# Mutating a nanobody's CDR3 against a cupin domain protein

The target is a cupin domain-containing protein from Rhizobiaceae.

Target sequence: MTVFSYIKDNRSEDGWMEFDPAQNGARNIIGNFSAKSRIDFTGDNVVAGEYVQAPASAIITWPFTEHAFVLEGSVTIKDLETGKSATYGVGDGWIIKQGSETEWTVTETFRKAFFLHSA

Starting nanobody, numbered sequentially along the chain: QVQLQESGGGLEQPGGSLRLSCATSGVTDIINAMGWYRQAPGKQRELVATFTSDGSTNYADFVEGRFTISRDNAKNTVYLQMNGLRPEDTAVYYCHALITLRRIGLKFRYWGQGTQVTVSS

Backbone model:
């Protein structure tokens, strides 16, 4: 049995990879979309880890289902199918279904813990 | 873990040639593209050349036919043959790879440490 720990104020700086938003469903990018991820777990059609992003916005067609919670900063997500929008701060989270289209807006350094599934 | 290691940089005269190499190790996923970027002091990192897994290549306009990117299929090594070097080619050259995580399709960029190319004025 293996436990993957996320300890506040004691996070590794190793294993971070530059995340390429345009290669992962983003378009209409505004700002310097600098992002990185650390993958802590990989299973069949699933991955989990952390993501950090500088301020930027984009329209994202989600290539996977994401279950996530905010660890730092905030993000505003607009569901383009329904028009509903919310801003998520530390302790808030979401499930975004694979194939969804969203406006994704980050105005300060943002960090999330995520779990992804792709059918 | 994925590692990219550049070699072949150095000091050269205008009109001279250099061949950069980038070896990959630790790759267990799909390499979609590899290539070269460069960064001169005080400037943004800029594309020089790429090749993609389908065999196609792309060059920045400033290359003007002077550089050729190639791959050793057996070694996961990419090369940049640099001919007709000019002082404005002086920069740190970074190897770059775009890698797709096999299990979920996420794509990430990986960078080498860089190798200095200096063309005397």

All structures here are predicted, and every verdict on binding is computed from them rather than measured.

## The nonpolar surface around target Ile39 and Val47

The first mutant combines L101Y and F108L, and it is predicted to bind better than the starting design. In the binder's CDR3, Leu101 touches only target Ile39, while the larger Tyr101 also reaches Thr42 and Val47. Leu108 keeps Phe108's contacts with target Met17, Phe19, Ser37 and Ile39. Tyrosine's wider coverage may help, though neither mutation is tested alone. This pair becomes the baseline.

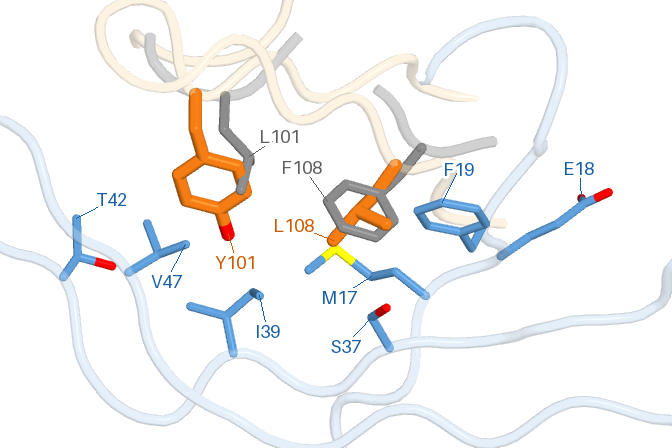
F108L and L101Y (old side chains gray, new ones orange) beside target Met17, Phe19, Ile39, Thr42 and Val47 (blue). The close-ups each come from a single predicted structure, whose polar contacts are dashed; the text counts only contacts that most of the models share.

With Y101V and I104W, binding is expected to be far worse than the baseline's. Binder Ile104 normally fits among target Asn45, Val46, Val47, Phe64, Leu116, His117 and Ser118. Tryptophan may be too bulky there, and valine too short to replace Tyr101, but the mutant has no reliable pose to check this against. The baseline stays.

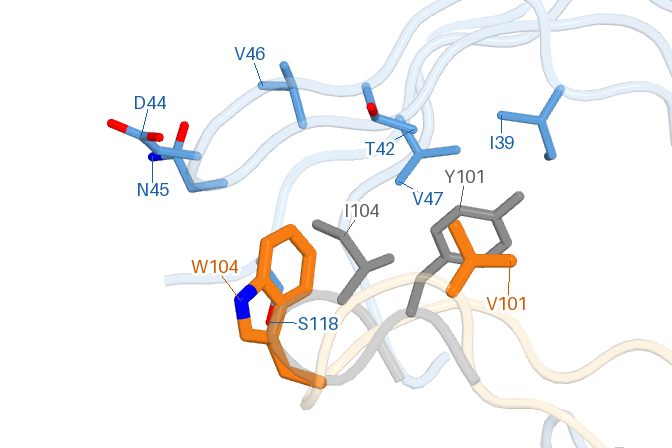
I104W and Y101V with target Ile39, Thr42, Asn45, Val46 and Val47.

For Y101F with L106I, the computed call is unfavorable. Binder Ile106 retains leucine's contacts with target Phe19 and Phe64 and adds Leu116. Phe101, which lacks tyrosine's hydroxyl, keeps target Ile39 but loses Thr42 and Val47. The shorter reach or isoleucine's different branching could be responsible, and neither mutation is kept.

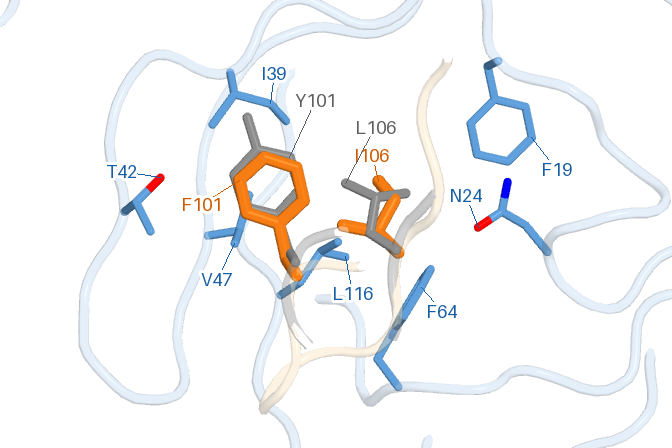
L106I and Y101F with target Phe19, Ile39, Thr42, Val47, Phe64 and Leu116.

## The polar edges near target Glu18 and Asp44

Computationally, the binder carrying R109N compares favorably with the baseline. Asn109 preserves arginine's backbone-to-backbone hydrogen bond and packing with target Glu18, along with its hydrogen bond to Gln23, but gives up a salt bridge to Asp20. The contacts don't explain the gain, although exposed salt bridges often contribute little because water competes for both charges. Asn109 joins the baseline.

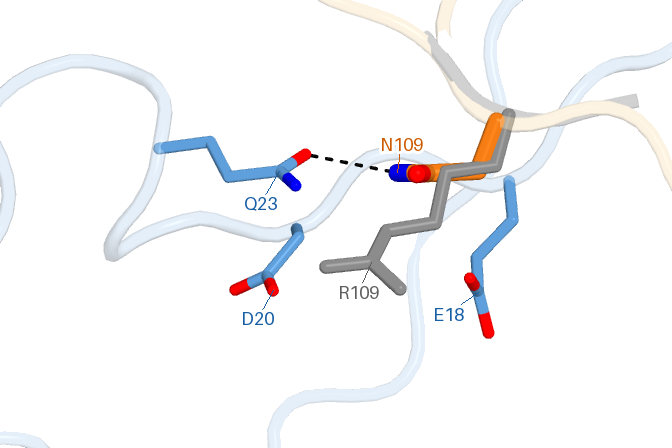
R109N beside target Glu18, Asp20 and Gln23.

The R103K and Y110R mutant is a better predicted binder than that baseline. Lys103 still rests against target Asn45 but loses arginine's packing and salt bridge with Asp44. Arg110 trades tyrosine's contact with target Met17 for a hydrogen bond to the Trp16 backbone, and the binder's framework Trp111 gains packing against target Glu18. These new contacts may outweigh the losses, but the credit can't be divided. Both mutations carry forward.

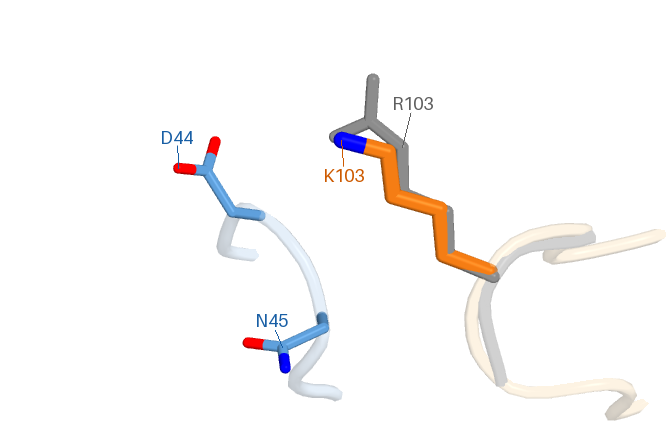
R103K beside target Asp44 and Asn45.

Pairing Y101F with N109R is expected to weaken binding. Binder Phe101 holds target Ile39 and Val47 but misses Thr42. Arg109 recovers the salt bridge to target Asp20 and loses the hydrogen bond to Gln23. Either loss could matter, and the baseline is unchanged.

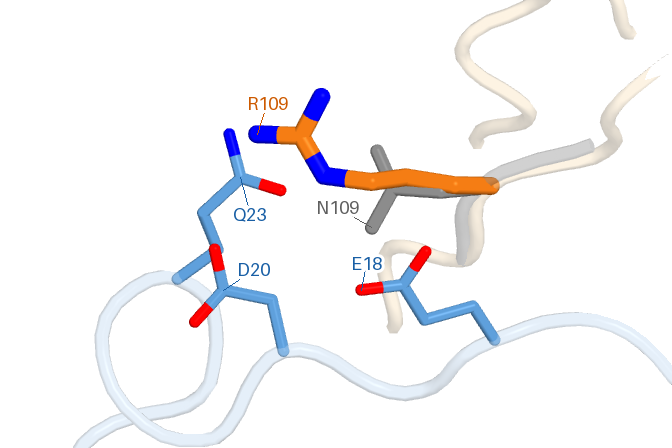
N109R with target Glu18, Asp20 and Gln23.

## Target Phe19 and its neighbors

For L106Q with L108I, the prediction is strongly unfavorable. Binder Gln106 keeps leucine's contacts with target Phe19, Phe64 and Leu116, and adds Phe114 and a hydrogen bond to Ser37. Ile108 keeps target Met17 and picks up Glu18, but leaves Phe19, Ser37 and Ile39. Contacts shift elsewhere in CDR3 too. A polar amide among nonpolar groups and poorer packing at 108 are both plausible costs, so new contacts need not mean a better fit. The pair is dropped.

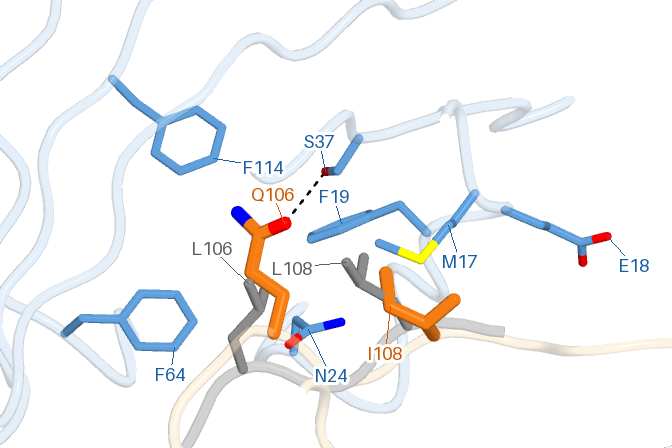
L106Q and L108I with target Met17, Phe19, Ser37, Phe64 and Phe114.

In the model, the binder carrying K107Y binds comparably to the baseline. Tyrosine, like lysine, lies against target Gln23 and hydrogen bonds to Asn24 through the backbone, although binder Lys103 loses touch with target Asn45. A backbone bond can survive a side-chain swap, which may explain the tolerance. Lys107 stays.

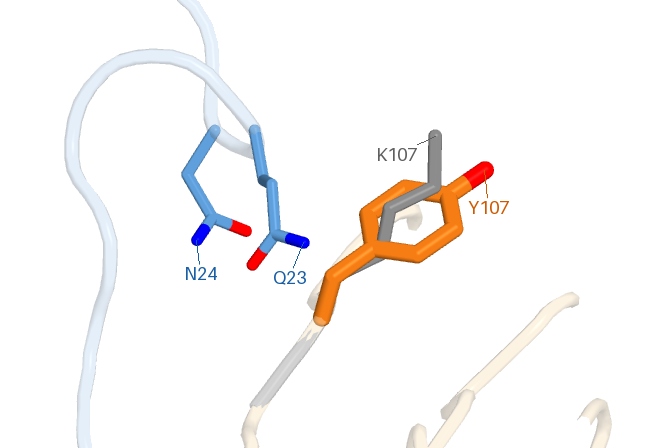
K107Y beside target Gln23 and Asn24.

The Y101V and L108M mutant is predicted to be a far worse binder than the baseline. Binder Val101 only grazes target Thr42 and Val47, while Met108 keeps Met17, Phe19 and Ser37. Both positions lose target Ile39, so uncovering that nonpolar side chain is a likely cost. Neither mutation is retained.

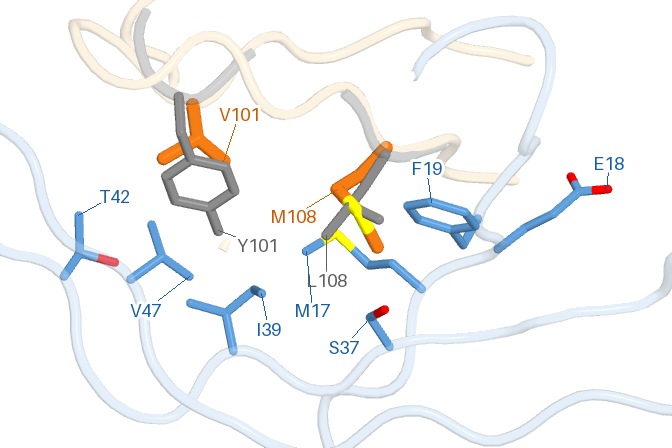
L108M and Y101V with target Met17, Phe19, Ser37, Ile39, Thr42 and Val47.

With L108T alone, expected binding falls far below the baseline. Of leucine's four target partners, threonine keeps only Met17, losing Phe19, Ser37 and Ile39. Like isoleucine, it branches close to the backbone, and it is also shorter and more polar. This suggests that binder position 108 needs nonpolar bulk farther out, and leucine stays.

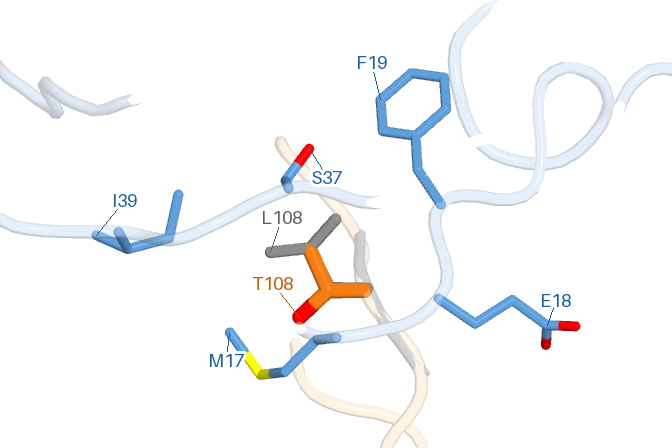
L108T with target Met17, Phe19, Ser37 and Ile39.

## The stretch from target Glu18 to Gln23

On its own, N109R gets an unfavorable prediction. This time binder Arg109 keeps all of asparagine's contacts, including the hydrogen bond to target Gln23, and adds the Asp20 salt bridge. The contacts again offer no explanation, but the result agrees with the earlier gain from R109N. The baseline keeps asparagine.

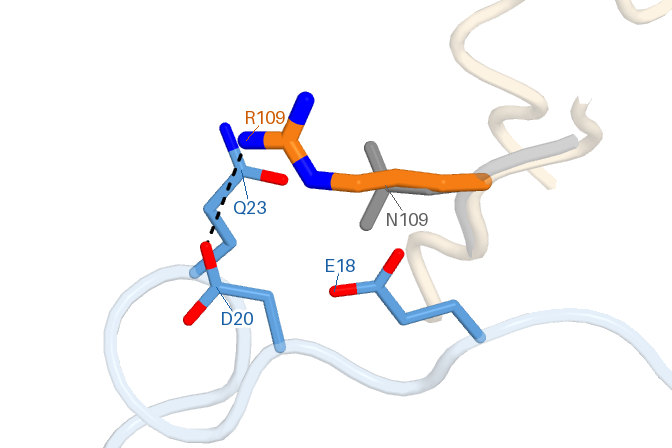
N109R beside target Glu18, Asp20 and Gln23.

Computationally, the binder carrying K103L and N109Y compares very unfavorably with the baseline. Leu103 keeps target Asn45 and adds Asp44 and a backbone hydrogen bond with Ser118. Tyr109 retains the backbone bond to target Glu18, but swaps its Glu18 packing and Gln23 hydrogen bond for contact with Asp20. Binder Trp111 also loses its packing on target Glu18. Both mutations put greasier groups beside acidic residues, which may be costly, and both are dropped.

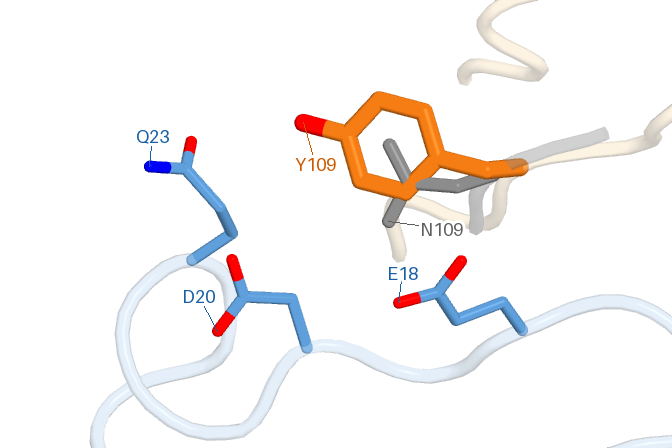
N109Y with target Glu18, Asp20 and Gln23.

## The patch around target Phe64

The L106D mutant is a far worse predicted binder than the baseline, and it has no dependable pose. Binder Leu106 sits against target Phe19, Phe64 and Leu116. Aspartate would probably have to shed water there with no countercharge to compensate. Leucine remains.

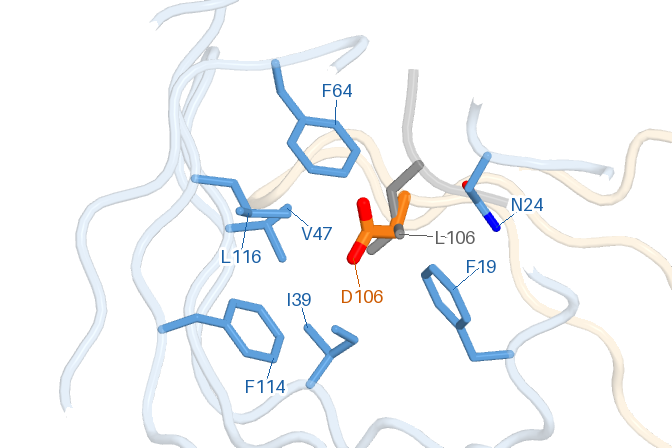
L106D laid onto the baseline's pose, with target Phe19, Phe64, Phe114 and Leu116.

With G105P, binding is expected to roughly match the baseline. Binder Gly105 only brushes target Asn24 and Phe64, whereas proline packs against Pro63 and Phe64. Neighboring binder Ile104 meanwhile loses target Phe64 and gains Ser118, so the changes may cancel. The loop appears to tolerate a rigid residue here, but glycine stays.

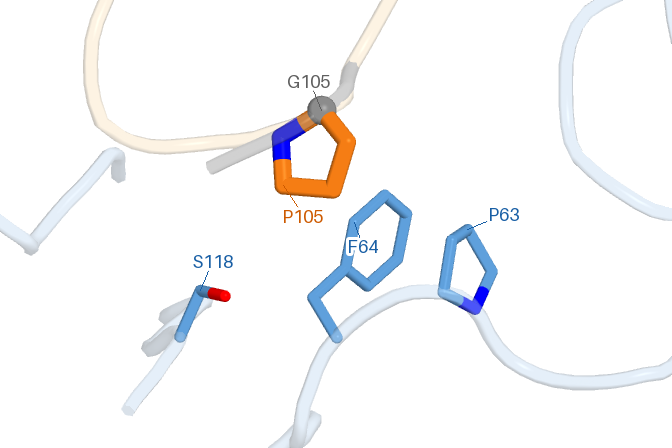
G105P beside target Pro63, Phe64 and Ser118.

For L106G, the computed call is strongly unfavorable, with no trustworthy pose. Glycine removes the side chain that covers target Phe19, Phe64 and Leu116, and it may also loosen the loop. Since no charge is introduced, leucine's packing itself seems to matter. The baseline stands.

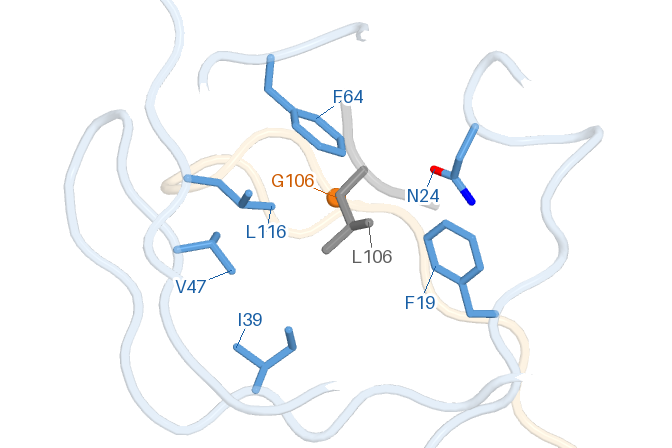
L106G laid onto the baseline's pose, with target Phe19, Phe64 and Leu116.

In the model, the binder carrying Y101R and L106R fares far worse than the baseline and settles into no convincing pose. The mutations put long, charged side chains where tyrosine covers target Ile39, Thr42 and Val47 and leucine covers Phe19, Phe64 and Leu116. Both surfaces are largely nonpolar, so either could be the problem. Neither mutation is kept.

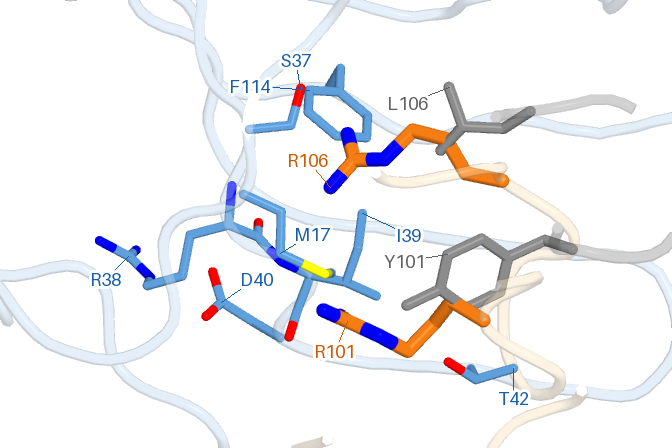
L106R and Y101R laid onto the baseline's pose, with target Met17, Ser37, Ile39, Thr42 and Phe114.

## The whole interface

The best design carries L101Y, R103K, F108L, R109N and Y110R. Its interface is modelled with confidence, and it is predicted to bind far better than the starting nanobody.

Final sequence: QVQLQESGGGLEQPGGSLRLSCATSGVTDIINAMGWYRQAPGKQRELVATFTSDGSTNYADFVEGRFTISRDNAKNTVYLQMNGLRPEDTAVYYCHALITYRKIGLKLNRWGQGTQVTVSS

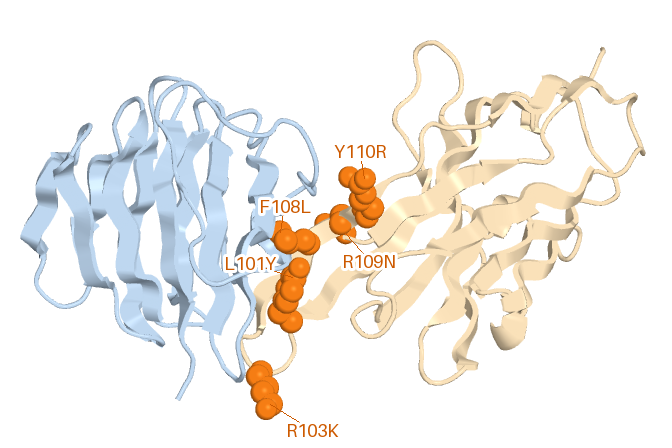
The final complex, with the target pale blue, the binder pale orange and the side chains that differ from the start as orange spheres.

The predictions favor a CDR3 that covers the target's nonpolar surface with well-fitted side chains. The clearest cases are binder Leu106, against target Phe19, Phe64 and Leu116, and Leu108, against Met17, Phe19, Ser37 and Ile39. They also favor Tyr101 across target Ile39, Thr42 and Val47, and Ile104 beside Val46, Val47 and Leu116, though that evidence comes only from paired mutations.

At the polar edge, they favor a compact Asn109 bonding to target Glu18 and Gln23, with Lys103 and Arg110 supported as a pair. Binder positions 105 and 107 each tolerate a very different residue.

The predictions argue against aspartate or glycine at 106, threonine at 108, and arginine at 109 despite its salt bridge. Less certainly, they also disfavor shrinking Tyr101, enlarging Ile104, or putting arginine on the nonpolar patches.